Nanobody substitutions against phosphoserine phosphatase 1

The nanobody covered a patch of phosphoserine phosphatase 1 where aromatic and aliphatic side chains lay among acidic ones, with an arginine alongside. All structures and outcomes described here were predicted by a model, and none was measured in an experiment.

Target sequence: MKYLILVRHAKSDWGNPSLRDFDRPLNERGKKDAPEMAGRLKSKKIKIDGIYTSAAKRAAKTAKAFAETMDIKNKHFHFKEDLYLASPEIFQEVITDADNDYETIALFSHNEGITYFANRLTNVRIDNIPTCGVFAVKINCDRWKDFEKAEKEFWFFDYPKNVTTAS

Starting nanobody: EVQLVESGGGLVQPGGSLRLSCAASGFTFSRSLMYWVRQAPGKGLEWVSEIYGGGGITKYPDSVKGRFTISRDNAKNTLYLQMNSLRPEDTAVYYCAKLNLSRYGVYGDYRGQGTLVTVSS

Computed backbone of the complex, before any changes:
């Protein structure tokens, strides 16, 4: 059994129009939300074996906050250029190439591709993954290269303003 | 070895147009985030456009939005910048750029030698 966690980067700052999009940082809400959402995963006893993140600043900083909160070492933290503004097809490629020693992986990326990809995985349909939203599925396979054809089961969906899980 | 070679710069009148090209080699161009930066005389580097490897998504700062268009030809490993409605403040050396990225982080950018664009009446 493999476990996939999809995370949209936390809320970003639009205040400096001179920055290229790749370099846009988290805003104050995003800096707060990222460790909070990571803390919710930790409280559920979820262990992440490997992180694959877009190298864009807002995604990388979100992933770093999760890694710090969940005590994930740098050797399990991977930048993937392809995850910057990735299409659903790119998500599938990154997942199928993931390290088989990892049982649970988390991918950090951007809308709208992350929402479109999440909606392809199970019968669960969501309108939008909000910033720092976490969409998770269970994959009935032994190897990540078998991901595409494997049976998939919805696990959970959580996000910063979700009052049901905020306590 | 990553190589980026810019061309197409020159002297142009205000309101004119110019198309820059960047020949790329030594990496998987079709999957790479590519961008243009410029350096005006006595100024720092300014980002002017980016395009991701899938080819569909482009970004621009307000200073050039609507006037500049980035594009790529993945079959020819070539990046383009179409510059229209040029102004004297667009005068700069223009560089084609690619992230120097490993699995452990971003270590700056690869840039070519640049191509000079002069907008003068």
């Amino acid at each position: 059994m493999k476990y996939l966690i999809l995370v949209r980067h936390a809320k970003s700052d639009w205040g400096n129009p001179s920055l290229r999009d790749f370099d846009r940082p988290l805003n104050e809400r995003g800096k707060k939300d990222a460790p909070e959402m990571a803390g919710r995963l930790k409280s559920k006893k979820i262990k992440i074996d490997g992180i694959y993140t877009s190298a864009a600043k807002r995604a990388a900083k979100t992933a770093k906050a999760f890694a710090e909160t969940m005590d994930i070492k740098n050797k399990h933290f991977h930048f993937k250029e392809d995850l910057y503004l990735a299409s659903p097809e790119i998500f599938q490629e990154v997942i199928t190439d993931a390290d088989n020693d990892y049982e649970t992986i988390a991918l950090f990326s951007h809308n709208e591709g992350i929402t479109y990809f999440a909606n392809r995985l199970t019968n669960v349909r969501i309108d939008n993954i909000p910033t720092c939203g976490v969409f998770a599925v269970k994959i009935n396979c032994d190897r990540w290269k078998d991901f595409e054809k494997a049976e998939k089961e919805f696990w959970f969906f959580d996000y910063p303003k979700n009052v049901t899980t905020a306590s | 070895e990553v190589q980026l070679v810019e061309s197409g710069g020159g002297l142009v009148q205000p309101g004119g147009s110019l198309r820059l090209s960047c020949a790329a080699s030594g990496f998987t161009f079709s999957r790479s985030l590519m961008y243009w930066v410029r350096q005006a005389p006595g100024k720092g580097l300014e980002w002017v456009s980016e395009i991701y490897g899938g080819g569909g998504i482009t970004k621009y700062p307000d200073s050039v939005k609507g006037r500049f268009t980035i594009s790529r030809d993945n079959a020819k490993n070539t990046l383009y910048l179409q510059m229209n409605s040029l102004r004297p403040e667009d005068t700069a050396v223009y560089y084609c750029a690619k992230l120097n990225l490993s699995r452990y982080g971003v270590y700056g950018d690869y840039r070519g030698q640049g191509t000079l664009v002069t907008v003068s009446s």

Residues are numbered sequentially along each chain, not by an antibody scheme. In the starting model, binder Leu33 rested against target Phe22 and Tyr84, and binder Leu101 against target Ala55, Phe79 and Glu81. CDR2 covered target Asp21, Tyr84 and Leu85. Salt bridges joined binder Arg31 to target Asp82 and Glu93, and binder Lys98 to target Glu81. Each mutant was made from and compared with the baseline, meaning the best design so far.

1. E50F+G105Y. Binder Glu50 in CDR2 lay against target Tyr84 and hydrogen-bonded to it, close to the like charge of target Asp21. Gly105 in CDR3 grazed target Phe79. The mutant ranked worse and was dropped. The model could not place it reliably, so its contacts were unknown. Losing the hydrogen bond may have outweighed any relief of charge repulsion, but the two substitutions were not separated.

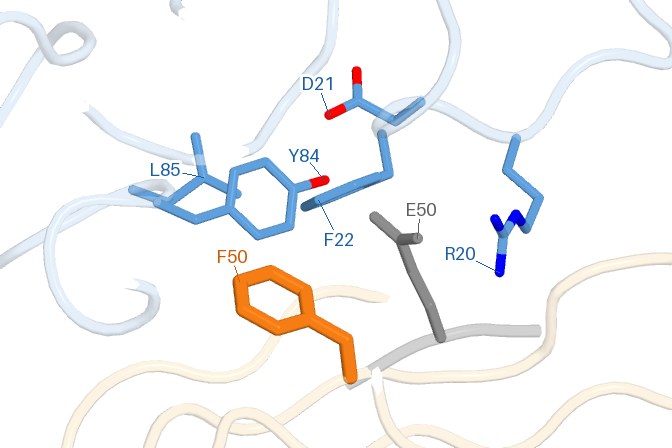
E50F is shown among target Arg20, Asp21, Phe22, Tyr84 and Leu85, with the old side chain gray, the new one orange and the target's residues blue. Dashes in these pictures mark polar contacts in a single prediction; the description keeps to bonds found in a majority of the models.

2. R103L. Binder Arg103 in CDR3 hydrogen-bonded to target His78 and the backbone of Lys75, and paired backbone to backbone with target Phe79. Leucine was predicted to impair binding, so arginine stayed. No dependable pose emerged. A leucine side chain cannot donate hydrogen bonds, which plausibly made it a poor partner for this polar edge of the site.

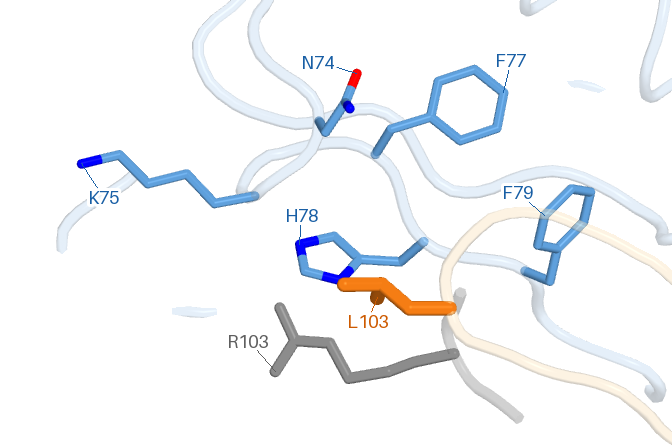
R103L is shown beside target Asn74, Lys75, Phe77, His78 and Phe79.

3. S32Y. Binder Ser32 in CDR1 made only glancing contact with target Glu81. By the model, this mutant was less likely to bind, and it was set aside. Its placement was uncertain. One possibility was that the large ring crowded the spot where neighboring binder Leu33 made a backbone hydrogen bond to Glu81.

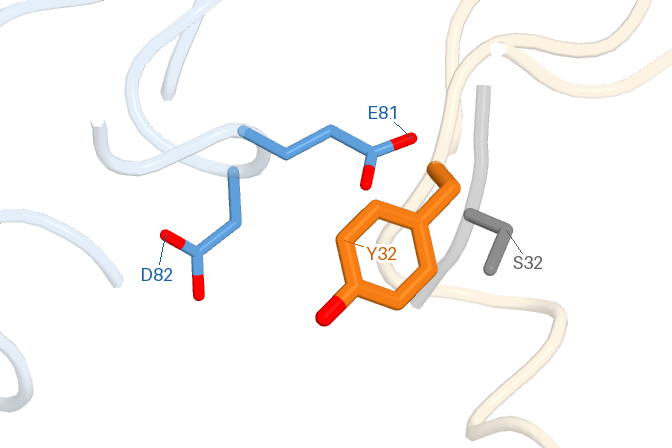
S32Y is shown with target Glu81 and Asp82.

4. Y52F+Y104N. Binder Tyr52 in CDR2 leaned on target Leu85, while Tyr104 in CDR3 brushed target Phe79. Together the substitutions were predicted to destabilize the complex, and the baseline stood. One removed a hydroxyl and the other an aromatic ring, but without a trustworthy structure or single mutants, neither loss could be blamed.

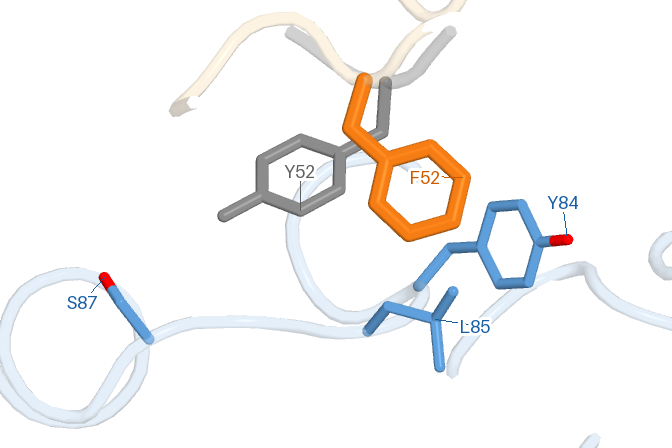
Y52F is shown near target Tyr84, Leu85 and Ser87.

5. Y104L+D109K. In CDR3, binder Tyr104 and Asp109 were just within reach of target Phe79 and Arg20, respectively. The pair ranked worse and was not kept. The model did not settle on a binding mode. Reversing the charge at 109 could have set a lysine against the positive Arg20, although the leucine may also have contributed.

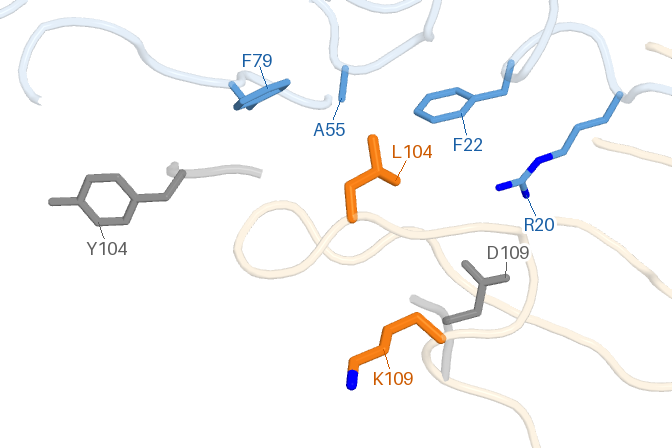
Y104L+D109K is laid onto the earlier design's pose, with target Arg20, Phe22, Ala55 and Phe79.

6. Y52Q. Binder Tyr52 lay against target Leu85. With glutamine there, the modelled interface improved, and this mutant became the baseline. Gln52 hydrogen-bonded to the backbone of Leu85, and elsewhere binder Asp109 gained a salt bridge to target Arg20. A flexible amide probably suited the position because it could satisfy exposed backbone groups that the tyrosine had not engaged.

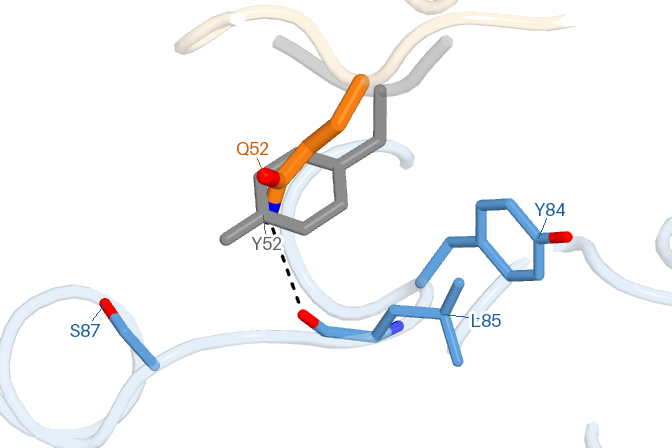
Y52Q is shown with target Tyr84, Leu85 and Ser87.

7. G54R+L99N. Binder Gly54 in CDR2 had no consistent contact with the target, and Leu99 in CDR3 sat against target Phe22. The combination was predicted to improve binding, and both substitutions were carried forward. Arg54 formed salt bridges with target Asp82 and Glu93. Asn99 stayed against Phe22 and added a hydrogen bond to target Arg20, while binder Gln52 gained one to the backbone of target Tyr84. Binder Tyr35 lost its hydrogen bond to Arg20, and the salt bridges of binder Lys98 and Asp109 disappeared. A positive charge beside the acidic pair and an amide beside Arg20 both made chemical sense, so either could have driven the gain.

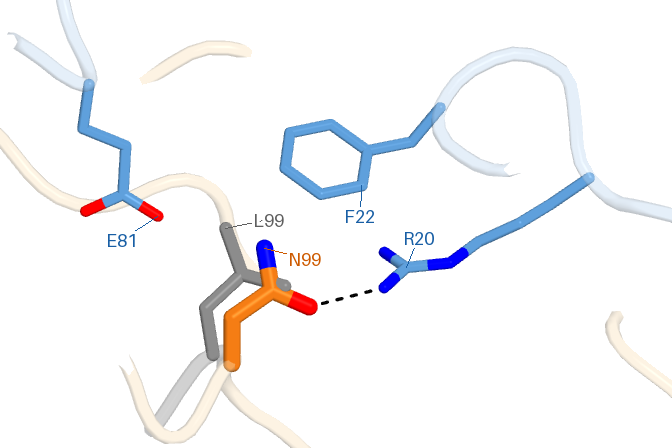
L99N is shown among target Arg20, Phe22 and Glu81.

8. N99L+R103L. Binder Asn99 contacted target Phe22 and hydrogen-bonded to Arg20, whereas binder Arg103 now only skimmed target Lys75, Phe77 and Phe79. The mutant ranked far worse and was discarded. Leu99 lay against target Phe22 and Glu81 without the bond to Arg20, though binder Tyr35 recovered its own. Leu103 just reached Phe79. Because R103L had already been unfavorable alone, the decline could not be assigned simply to the loss of asparagine.

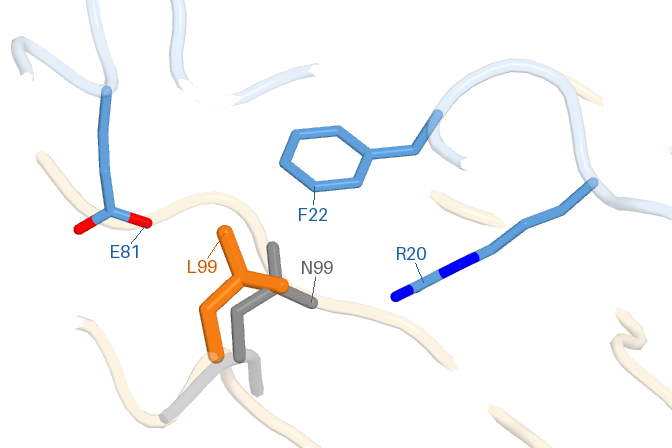
N99L is shown among target Arg20, Phe22 and Glu81.

9. G105Y. Binder Gly105 had marginal contact with target Phe79. The ranking was about the same, and glycine was retained. Tyr105 only brushed target Lys64 and Phe79. Binder Asn99 gained a hydrogen bond to target Glu81, and binder Arg103 engaged target Lys75 and the Phe77 backbone, but binder Leu101 lost its packing against Phe79. These shifts may have cancelled out. The result also pointed to E50F as the likelier liability in the first mutant, albeit on a different baseline.

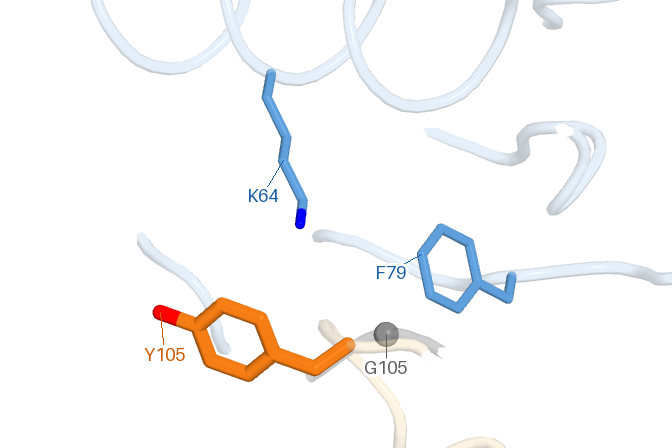
G105Y is shown near target Lys64 and Phe79.

10. S32W+I57N. Binder Ser32 lightly touched target Glu81, and Ile57 in CDR2 rested on target Leu85. The modelled interface deteriorated sharply, and neither substitution was kept. Trp32 pressed against Glu81, Asn57 remained against Leu85, and binder Asn99 gained a hydrogen bond to Glu81, so the contacts alone did not explain the drop. Bulk at 32 was suspect, given the earlier tyrosine, as was a polar amide against a hydrophobic leucine.

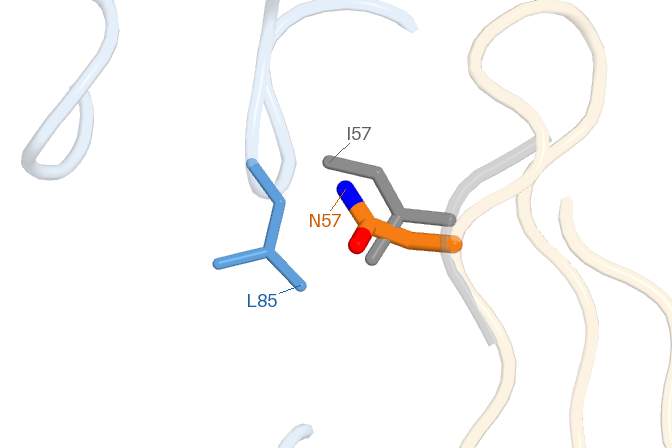
I57N is shown beside target Leu85.

11. Y104K. Binder Tyr104 lay at the fringe of target Asn74 and Phe79. Predicted binding was essentially unchanged, and so the baseline held. Lys104 made faint contact with target Lys64 and Phe79, and the bond from binder Asn99 to target Glu81 appeared again. The aromatic ring at 104 seemed dispensable in this baseline.

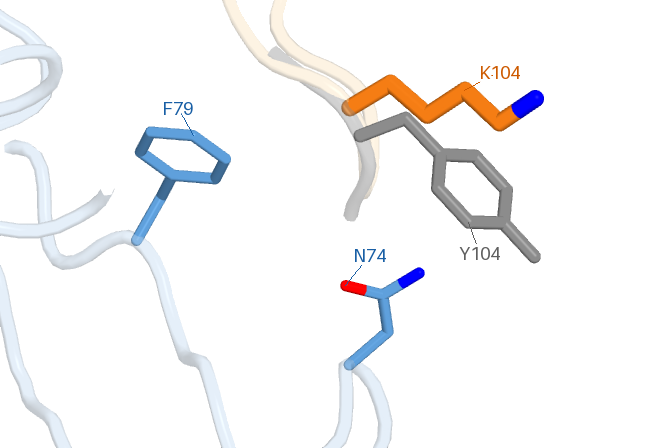
Y104K is shown with target Asn74 and Phe79.

12. V106T. Binder Val106 in CDR3 was nestled against target Phe22. Threonine was predicted to destabilize the complex and was rejected. It kept only tenuous contact with target Phe22 and Ala55. Since the two side chains have nearly the same shape, the likely cost was exchanging a methyl group for a hydroxyl on a nonpolar surface.

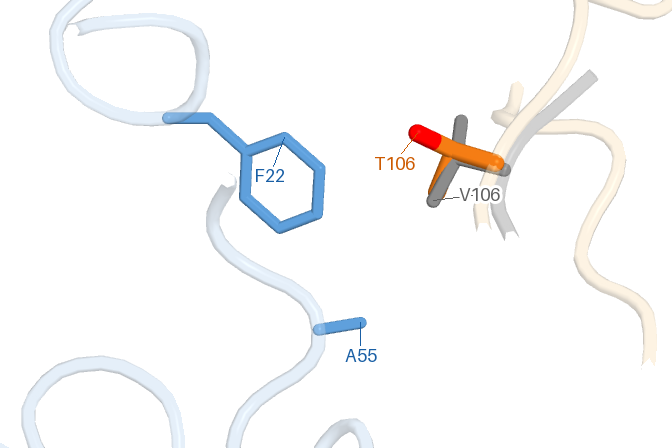
V106T is shown beside target Phe22 and Ala55.

13. S32G. Binder Ser32 still just reached target Glu81. This mutant ranked about level with the baseline, which was left as it was. Gly32 made similarly light contact, although binder Leu33 lost its backbone hydrogen bond to Glu81. Read alongside the tyrosine and tryptophan mutants, this suggested that small size mattered more at 32 than the serine hydroxyl did.

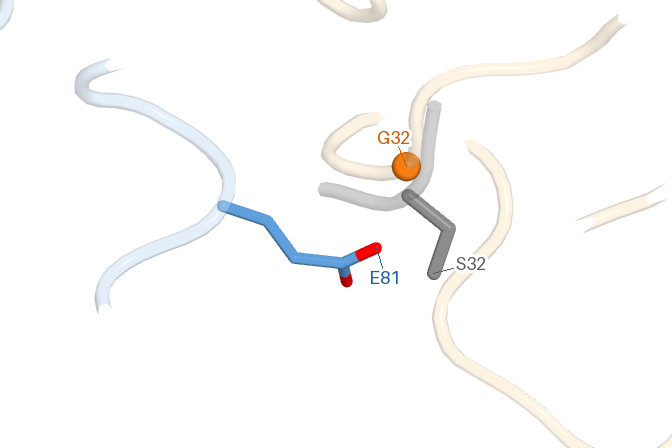
S32G is shown with target Glu81.

14. G55T+G56N. Neither of these binder glycines in CDR2 had a persistent contact with the target. The mutant was more likely to bind, by the model, and became the baseline. Thr55 settled against target Ala86, while Asn56 found no regular partner. Binder Gln52 gained packing against target Tyr84 and gave up its hydrogen bond to the Leu85 backbone. The added contact at 55 may have helped, as may a less flexible loop, but neither substitution was tested alone.

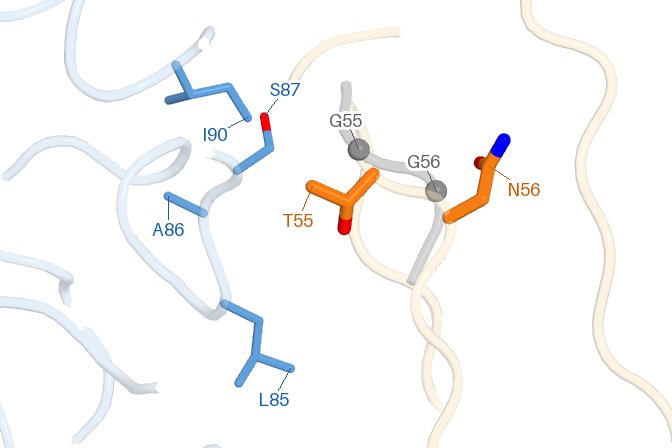
G55T+G56N is shown near target Leu85, Ala86, Ser87 and Ile90.

15. R103G. Binder Arg103 was loosely in touch with target Asn74, Lys75 and Phe79. Removing its side chain was predicted to impair binding, and arginine again stayed. Gly103 retained only a slight contact with Phe79. With leucine also unfavorable here, arginine's long polar reach or its charge appeared to contribute more than its light contacts implied.

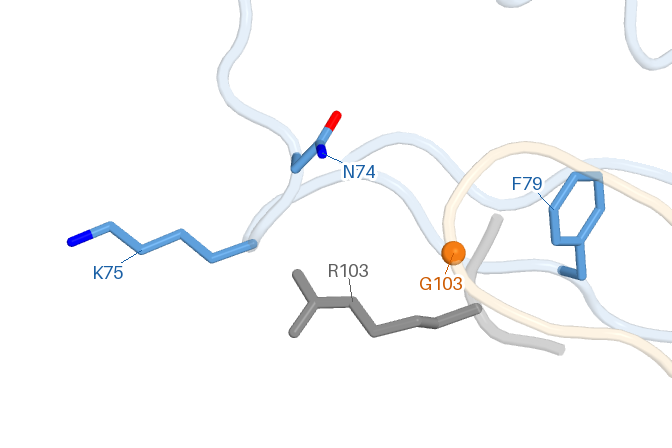
R103G is shown with target Asn74, Lys75 and Phe79.

16. Y35F+Y104V. Binder Tyr35 in CDR1 lay along target Arg20, and binder Tyr104 grazed target Phe79. The modelled interface deteriorated, so the pair was dropped. Phe35 and Val104 kept those same contacts, which left the result unexplained. The missing hydroxyl at 35 or the branched valine in the loop could have been responsible, although lysine had shown that 104 did not require a ring.

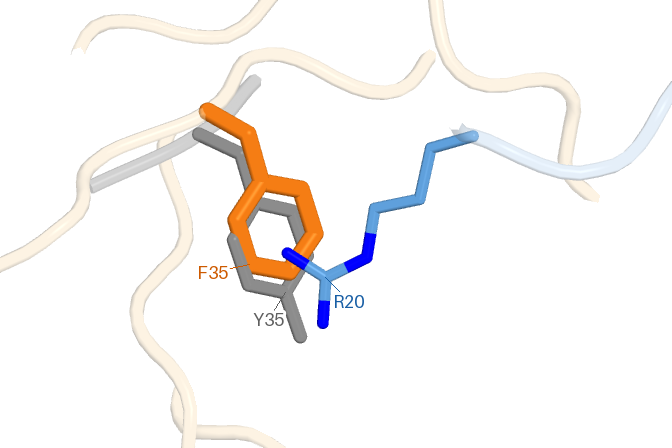
Y35F is shown beside target Arg20.

17. L33A+N100K. Binder Leu33 sat against target Phe22 and Tyr84 and made a backbone hydrogen bond to Glu81. Asn100 in CDR3 had no stable target contact. This mutant was far less likely to bind, by the model, and was discarded. It could not be positioned with confidence. Trimming leucine to alanine probably removed central hydrophobic packing, though an effect of Lys100 on the loop could not be excluded.

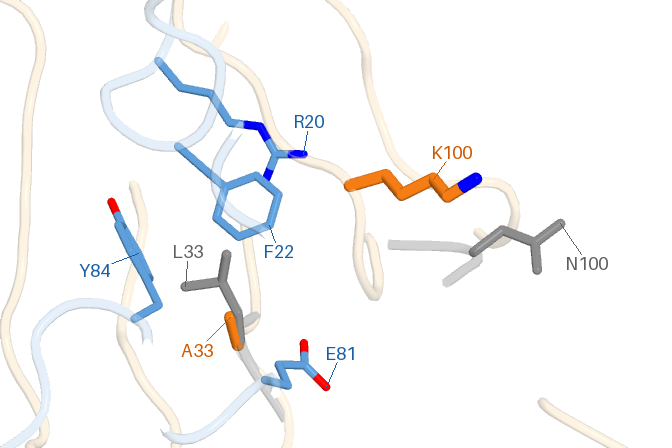
L33A+N100K is laid onto the earlier design's pose, with target Arg20, Phe22, Glu81 and Tyr84.

18. Y107T. Binder Tyr107 in CDR3 made no sustained contact with the target. The mutant ranked better, and threonine was carried forward. Thr107 made none either. Binder Asn99 gained the hydrogen bond to target Glu81, while framework Trp47 lost one to the backbone of target Ser18. The Asn99 bond had also appeared in mutants that did not improve, so the contacts offered no clear explanation. An indirect effect on the shape of CDR3 was possible.

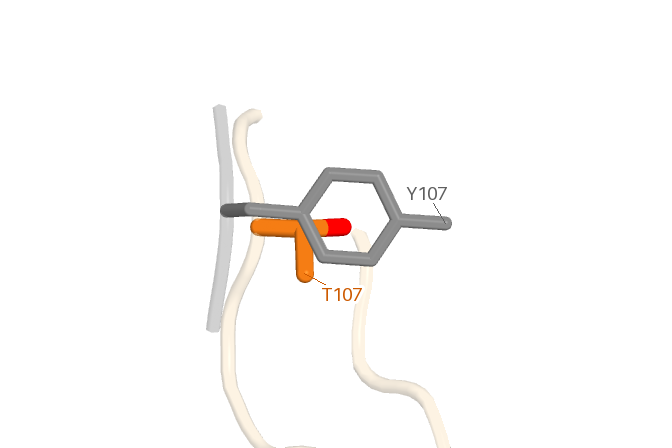
Y107T is shown with no target residue close enough to be drawn.

The best design overall was the last baseline, Y52Q+G54R+G55T+G56N+L99N+Y107T. It ranked far better than the starting nanobody, and its interface was predicted with confidence.

Final nanobody: EVQLVESGGGLVQPGGSLRLSCAASGFTFSRSLMYWVRQAPGKGLEWVSEIQGRTNITKYPDSVKGRFTISRDNAKNTLYLQMNSLRPEDTAVYYCAKNNLSRYGVTGDYRGQGTLVTVSS

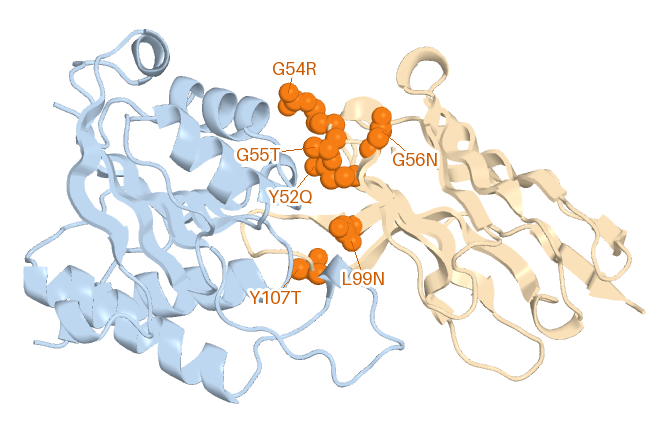
The whole final complex is shown with the target pale blue, the binder pale orange and the side chains that differ from the start as orange spheres.

Against this target, the predictions favored a hydrophobic center bordered by well-matched polar groups. The nonpolar contacts came from binder Leu33 and Val106 on target Phe22, binder Leu101 on target Ala55 and Phe79, and binder Ile57 on target Leu85. The aromatic binder residues Tyr35 and Trp47 lay against target Arg20.

Around that center, the model favored glutamine at binder position 52, which in the final design bonded to the backbone of target Asp82 and Tyr84. The preferred design also had an arginine at 54 facing target Asp82 and Glu93, an asparagine at 99 linking target Arg20 and Glu81, and a threonine at 55 against target Ala86, although each of these arrived as half of a pair. Binder Glu50 kept its hydrogen bond to Tyr84 despite the nearby acid. Arginine was preferred at binder position 103, and threonine over tyrosine at 107, outside the direct contacts.

The predictions argued against bulk at binder position 32, a hydroxyl at 106, and leucine or glycine at 103. Less directly, because the evidence came from paired substitutions, they also argued against shrinking Leu33, making 57 polar, putting phenylalanine at 50, or placing a positive charge at 109 near target Arg20.